# Substitutions in a minibinder against a DUF1285 domain-containing protein

The target is a DUF1285 domain-containing protein.

Target sequence: MCAKSAQARPAADCGDLPFLIKRDGSWLYKGSPIARKPMICLFSTVLTRDEAGKYILETPAERGQIEVEDAPFLAVELEWNGSGREQVLCFRTNVDQCVTAGREHPIRISHDLLSCEPTPYLHIRDGKGRFPIEARINRATYYELVALAEPGIVNGRKVLGVWSQGVFFPLGDMPNCRDADCA

Starting binder: MSLEEIKRRLEELLRRTENGEIGFQDLVEELPSLIFNFAAQVGMSFHDVLEYLVKNDEEMKRVDAKLTDSQESDIEYMKALIRALIREIERRLQ

Here is the predicted structure of the unmutated complex.
Amino acid sequence: MCAKSAQARPAADCGDLPFLIKRDGSWLYKGSPIARKPMICLFSTVLTRDEAGKYILETPAERGQIEVEDAPFLAVELEWNGSGREQVLCFRTNVDQCVTAGREHPIRISHDLLSCEPTPYLHIRDGKGRFPIEARINRATYYELVALAEPGIVNGRKVLGVWSQGVFFPLGDMPNCRDADCA
Amino acid sequence: MSLEEIKRRLEELLRRTENGEIGFQDLVEELPSLIFNFAAQVGMSFHDVLEYLVKNDEEMKRVDAKLTDSQESDIEYMKALIRALIREIERRLQ
């Protein structure tokens, strides 16, 4: 009788896994914090999104849905060099990903419909289908970004934005959030 | 991937790290696949393998207790994890 090896088993769909990634970037397993950053870094490598945009931890042997409150990563540091169109912005996340903003890793601003408060995100990598896996840029890092902002024109409208790798990323019209256009 | 092959790759990864050829980001990118393959071979989940090693390996216990918020500490943690996994594989191959 030929013994079946572990390598022959297909990935098991485990339904929901008891992971939660909180808005502040912390990870819970069965309601208790995963306190060790190196472990969180390892888990972050198997995070993906399915065709419906649900967050999945997926390995060759297992897959299962997890819950993510906002974005699964948090950009916590910004370093830059150059200026103007030659500026290069490099972010570090809470799981030590280092990502350079540009065409492949765009910065995106989302506005809360009620408060009009901007929430910035950085593309980290693609999930399946059309759903990116992003880091939310924390408030301190966002203020650093705003301090680097320059005027630009997008769709005929004057905006403030930042350059990175030859790409201009709008941050907003500033000085106010228009009631009808908060999005 | 056999346990023997996983062990050989872990040993090479450890050597490259100890010689300064690769750093923390390289470890984060390369180590998970080896852990996944080990987990599949022994019928454990990824999380359960990590929990098992931290709870049962003497070096992992010490490193876990001393973990600080620095990249040097994170690299030492990863190296200890690699060594713990090599020891567990050796135990299973006996």

Every structure and outcome here is a computer prediction, with no laboratory measurement behind it.

## Trial 1

Predicted binding after Phe46Met/Asp64Ala deteriorates, so the starting design remains the current lead. In binder helix 3, methionine meets target Leu42 and Phe43 just as phenylalanine does. In helix 4, alanine gives up aspartate's salt bridge to target Arg36. That lost charge pair is the likelier cause, although neither substitution is tested alone.

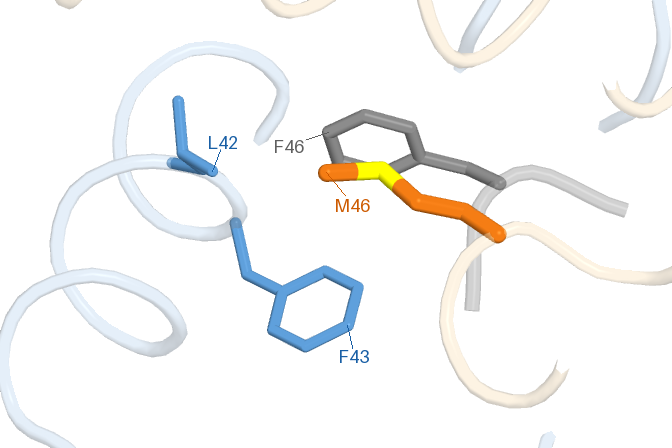
Phe46Met beside target Leu42 and Phe43, with the old side chain gray, the new one orange and target residues blue. Each close-up shows one of several predicted models, with close polar atoms joined by dashes; the text goes by what most predictions agree on, which may be fewer bonds.

## Trial 2

With Met1Asn/Asp74Met introduced, predicted affinity rises, and this variant becomes the current lead. Binder position 1 has no lasting target contact in either form. In helix 5, Asp74 rests on target Pro38 but lies near another negative charge, target Asp96. Uncharged methionine covers target Lys37 and Pro38, plausibly replacing repulsion with packing. Binder Asp69 also gains contact with target Lys37.

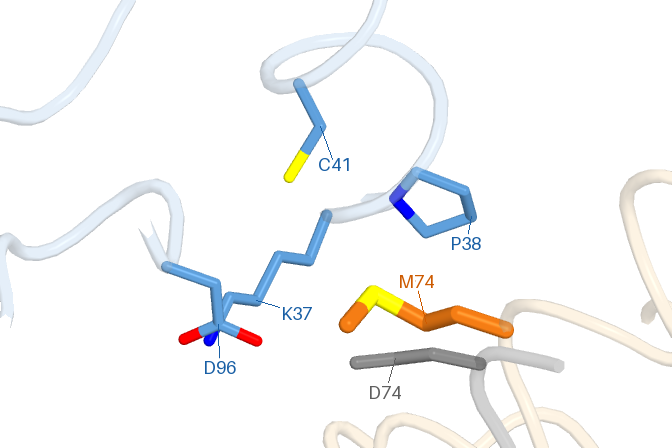
Asp74Met among target Lys37, Pro38, Cys41 and Asp96.

## Trial 3

No appreciable effect on affinity is expected from Leu50Glu/Asp64Glu, and the current lead stands. In helix 3, Glu50 keeps leucine's contact with target Met39 and adds a salt bridge to target Arg36, while Glu64 preserves the existing bridge. Another acid around the same arginine may add little.

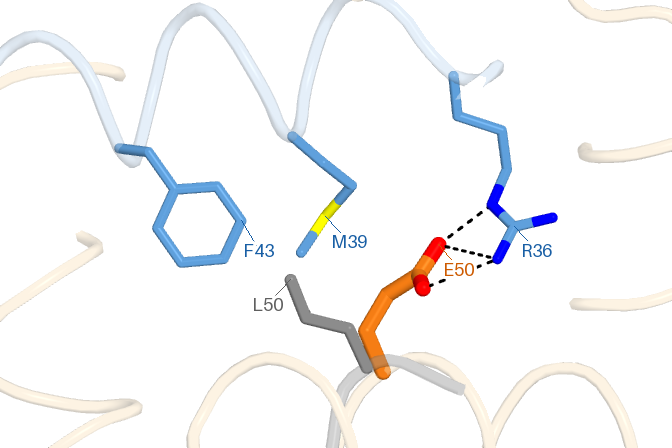
Leu50Glu with target Arg36, Met39 and Phe43.

## Trial 4

The binder with Glu29Asn/Leu81Lys is predicted to underperform the current lead and is dropped. Position 29, in helix 2, gains only a glancing contact with target Thr45, and position 81, in helix 5, loses one with target Leu42. These contacts hardly explain the result, though lysine may disturb the binder's own hydrophobic packing.

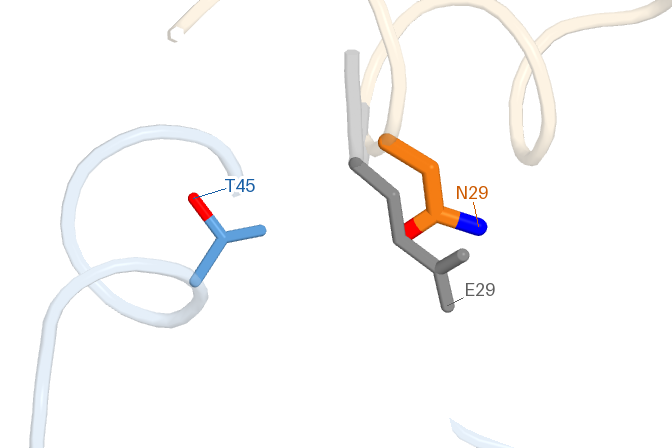
Glu29Asn next to target Thr45.

## Trial 5

Under Phe36Gly/Met74Arg, the modelled interaction is essentially unaffected, and neither substitution is kept. Glycine removes a helix 2 ring that lies against target Val46 and Thr59. Arg74 retains methionine's contacts and forms a salt bridge with target Asp96, but approaches the positive target residues Lys37 and Arg92. Binder Val28 also gains contacts, so gains and losses may cancel.

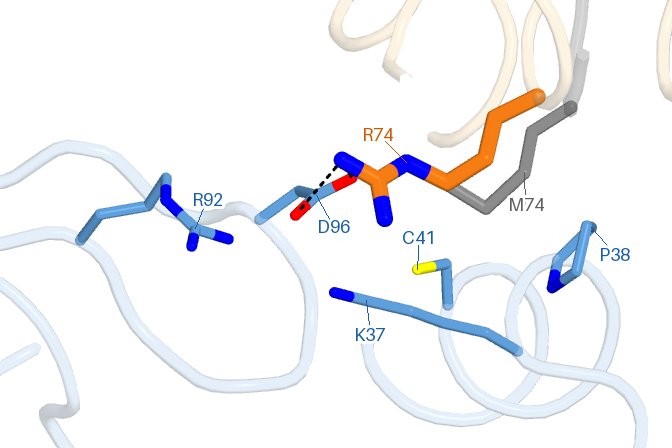
Met74Arg among target Lys37, Pro38, Arg92 and Asp96.

## Trial 6

Computed binding after Phe36Gln/Ser45Phe weakens, and the pair is set aside. Gln36 touches target Thr59 and Pro60 but loses target Val46. Loop residue 45, which only grazes the target as serine, now rests on target Cys14 and Glu62. The added ring may not make up for the removed one.

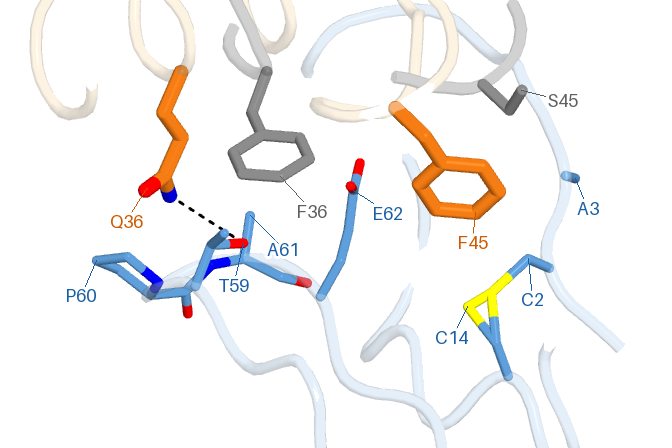
Phe36Gln/Ser45Phe with target Cys14, Thr59, Pro60 and Glu62.

## Trial 7

With Val54Gln/Met74Glu introduced, predicted affinity falls sharply, so the current lead stays. In helix 3, Gln54 lies against target Arg36, which valine only brushes. Glu74 forms a salt bridge with target Lys37 but returns a negative charge to the neighbourhood of target Asp96. Together with trial 2, this suggests that acids suit binder position 74 poorly, even with a positive partner available.

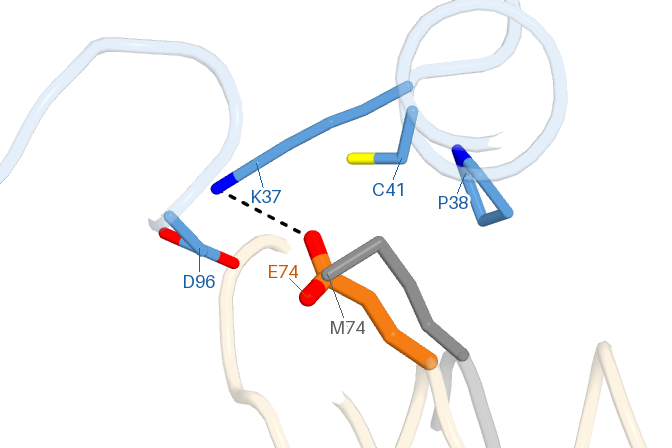
Met74Glu among target Lys37, Pro38, Cys41 and Asp96.

## Trial 8

The expected effect of His47Met/Tyr77Trp on affinity is beneficial, and both substitutions join the current lead. In helix 3, Met47 keeps histidine's contacts with target Tyr29 and Phe43 and adds target Met39. In helix 5, Tyr77 meets only target Pro38, whereas the larger tryptophan spans target Arg36, Pro38 and Met39. Broader packing probably outweighs the loss of a salt bridge between binder Glu51 and target Arg36, though each substitution's share is unknown.

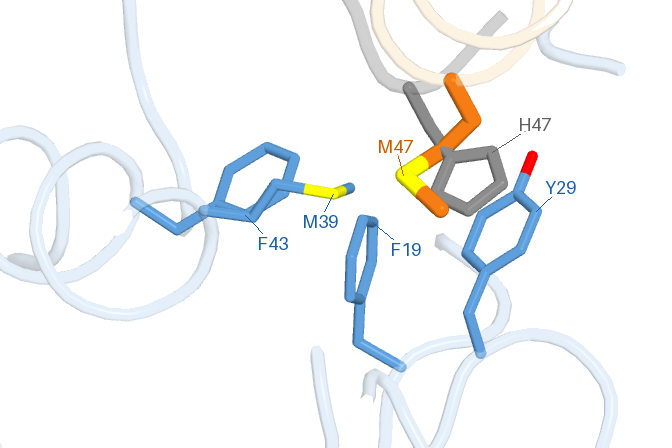
His47Met with target Phe19, Tyr29, Met39 and Phe43.

## Trial 9

The binder with Phe36His/Leu67Tyr is predicted to bind less well than the current lead and is discarded. His36 still meets target Val46 and Thr59, and loop residue 67 still meets target Arg36 and Pro38. The more polar side chains may suit these surfaces less well. Binder Gln71 also loses its hydrogen bond to target Asp96.

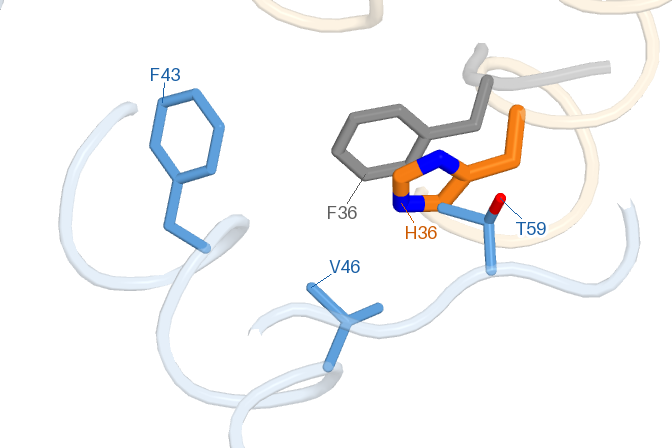
Phe36His beside target Phe43, Val46 and Thr59.

## Trial 10

Under Gln25Glu/Asn37Val, the interaction is expected to be about as strong, leaving the current lead in place. Both positions lie in helix 2. Glu25 loses glutamine's hydrogen bond to the backbone of target Asp96, while Val37 settles against target Pro60, which asparagine only skims. The changes may be minor or may offset each other.

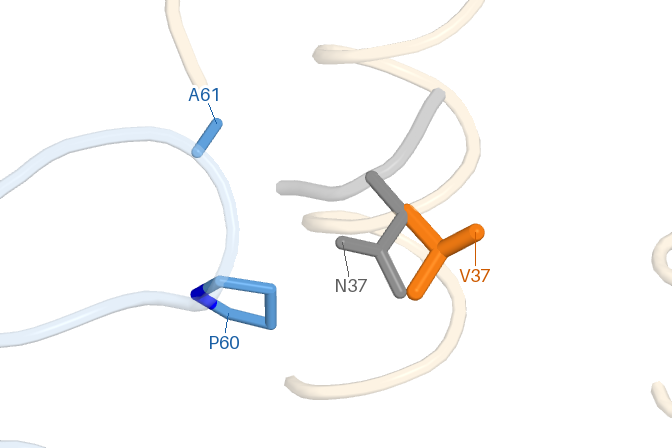
Asn37Val near target Pro60 and Ala61.

## Trial 11

Predicted binding after Phe46Thr/Asp69Tyr remains comparable, and the pair is not retained. Thr46 keeps contact with target Phe43 and adds hydrogen bonds to target Glu62. Loop residue 69 stays against target Lys37 and gains a hydrogen bond to the backbone of target Ala35. Such bonds replace bonds to water, which may explain the lack of net gain.

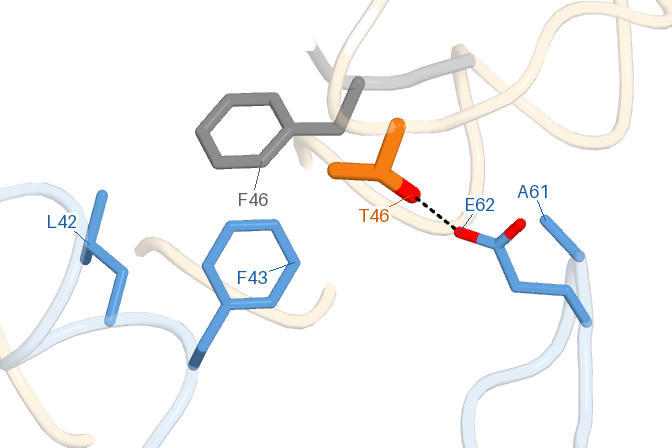
Phe46Thr with target Leu42, Phe43, Ala61 and Glu62.

## Trial 12

With Phe36Leu/Leu67Ala introduced, computed affinity drops steeply, and the variant is rejected. Leu36 trades target Val46 for Pro60. Ala67 scarcely reaches target Arg36 and loses target Pro38, both of which leucine covers. Binder Trp77 also loses contact with that arginine. Thinner packing at either site could be responsible.

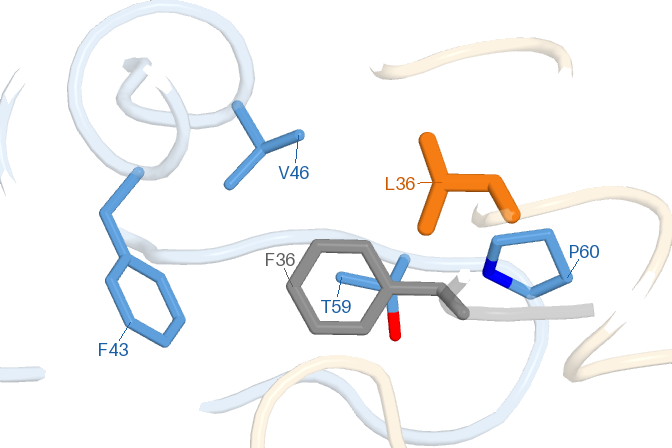
Phe36Leu beside target Phe43, Val46, Thr59 and Pro60.

## Trial 13

The predicted effect of Phe36Tyr/Asp64Phe on affinity is strongly detrimental, so the current lead holds. Tyr36 preserves the contacts with target Val46 and Thr59. Phe64 touches target Arg36 but cannot form a salt bridge, and binder Trp77 again loses that arginine. As in trial 1, the missing acid is a likely cause, although tyrosine's hydroxyl may also cost something.

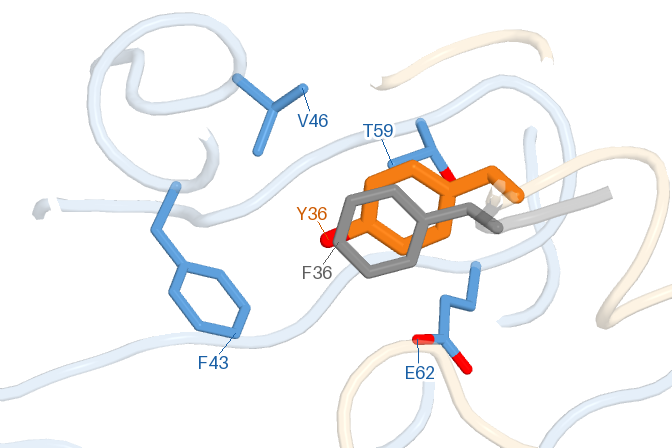
Phe36Tyr beside target Phe43, Val46, Thr59 and Glu62.

## Trial 14

The binder with Pro32Gly/Asp69Glu roughly matches the current lead in predicted affinity and does not replace it. In helix 2, glycine gives up most of proline's contact with target Leu42, while Glu69 meets target Lys37 as aspartate does. Both positions seem tolerant, though new contacts from binder Ala40 and Met78 may compensate.

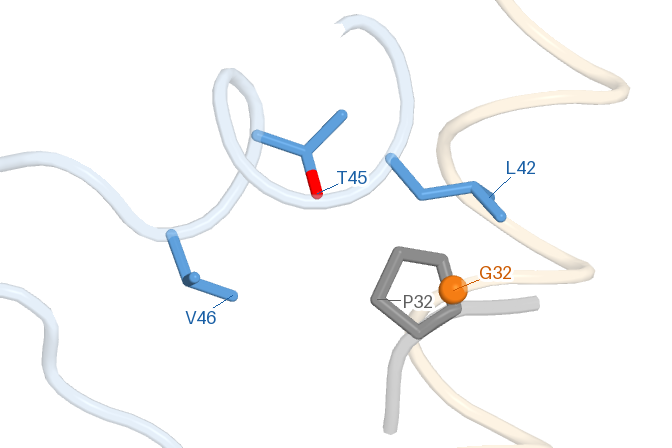
Pro32Gly near target Leu42, Thr45 and Val46.

## Trial 15

Under Leu31Phe/Phe46Ile, modelled binding strength is little changed, and the current lead is kept. Position 31, in helix 2, stays on target Leu42. The binder shifts on the target, with Ile46 keeping target Phe43 and adding target Ala61 and Glu62, while binder Met47 loses target Met39. As in trial 11, a ring at binder position 46 appears dispensable.

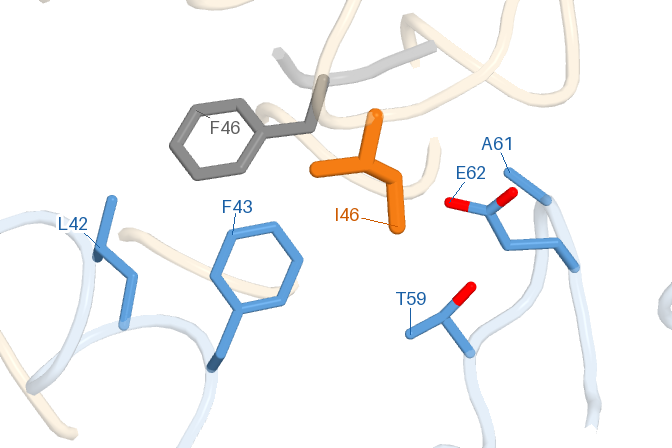
Phe46Ile with target Leu42, Phe43, Ala61 and Glu62.

## Trial 16

Predicted binding after Phe24Tyr/Leu67Tyr deteriorates greatly, and neither substitution is carried forward. In helix 2, Tyr24 gains a hydrogen bond to target Asp96 but loses phenylalanine's contact with target Cys41. Tyr67 keeps leucine's partners, yet the binder moves and its Gln71 loses the hydrogen bond to target Asp96. That bond also disappears in trial 9, hinting that Tyr67 is disruptive, although it is never tested alone.

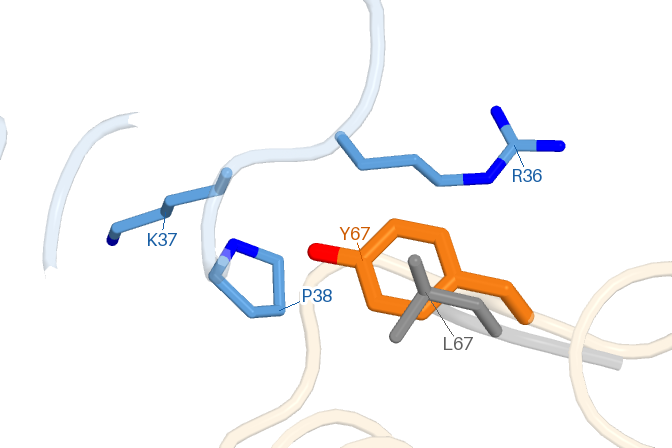
Leu67Tyr against target Arg36, Lys37 and Pro38.

## The best design

The best design comes from trial 8. It carries Met1Asn/His47Met/Asp74Met/Tyr77Trp and is predicted to bind far better than the start, with a confidently modelled interface.

Final binder: NSLEEIKRRLEELLRRTENGEIGFQDLVEELPSLIFNFAAQVGMSFMDVLEYLVKNDEEMKRVDAKLTDSQESMIEWMKALIRALIREIERRLQ

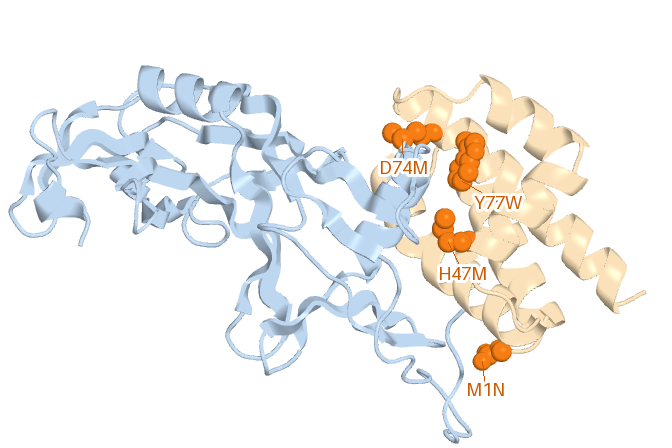
The final complex, with the target pale blue, the binder pale orange and side chains that differ from the start as orange spheres.

## What this target wants from a binder

The predictions favor broad hydrophobic coverage of the target from Arg36 to Phe43. Binder Met47, Met74 and Trp77 extend that coverage, alongside Phe24, Val28, Leu31, Leu50, Leu67 and Met78. They also favor an acid at binder position 64 to pair with target Arg36. Phenylalanine is the best-supported choice at binder position 36, facing target Val46 and Thr59, although glycine there breaks even when combined with Arg74. Binder positions 32, 46 and 69 appear more permissive.

The predictions argue against an acid at binder position 74, near target Asp96, and against removing the charge at binder position 64. Variants with alanine or tyrosine at binder position 67, tyrosine at 24 or lysine at 81 also fare worse. Because every trial changes two residues, each of these single-position preferences is an inference.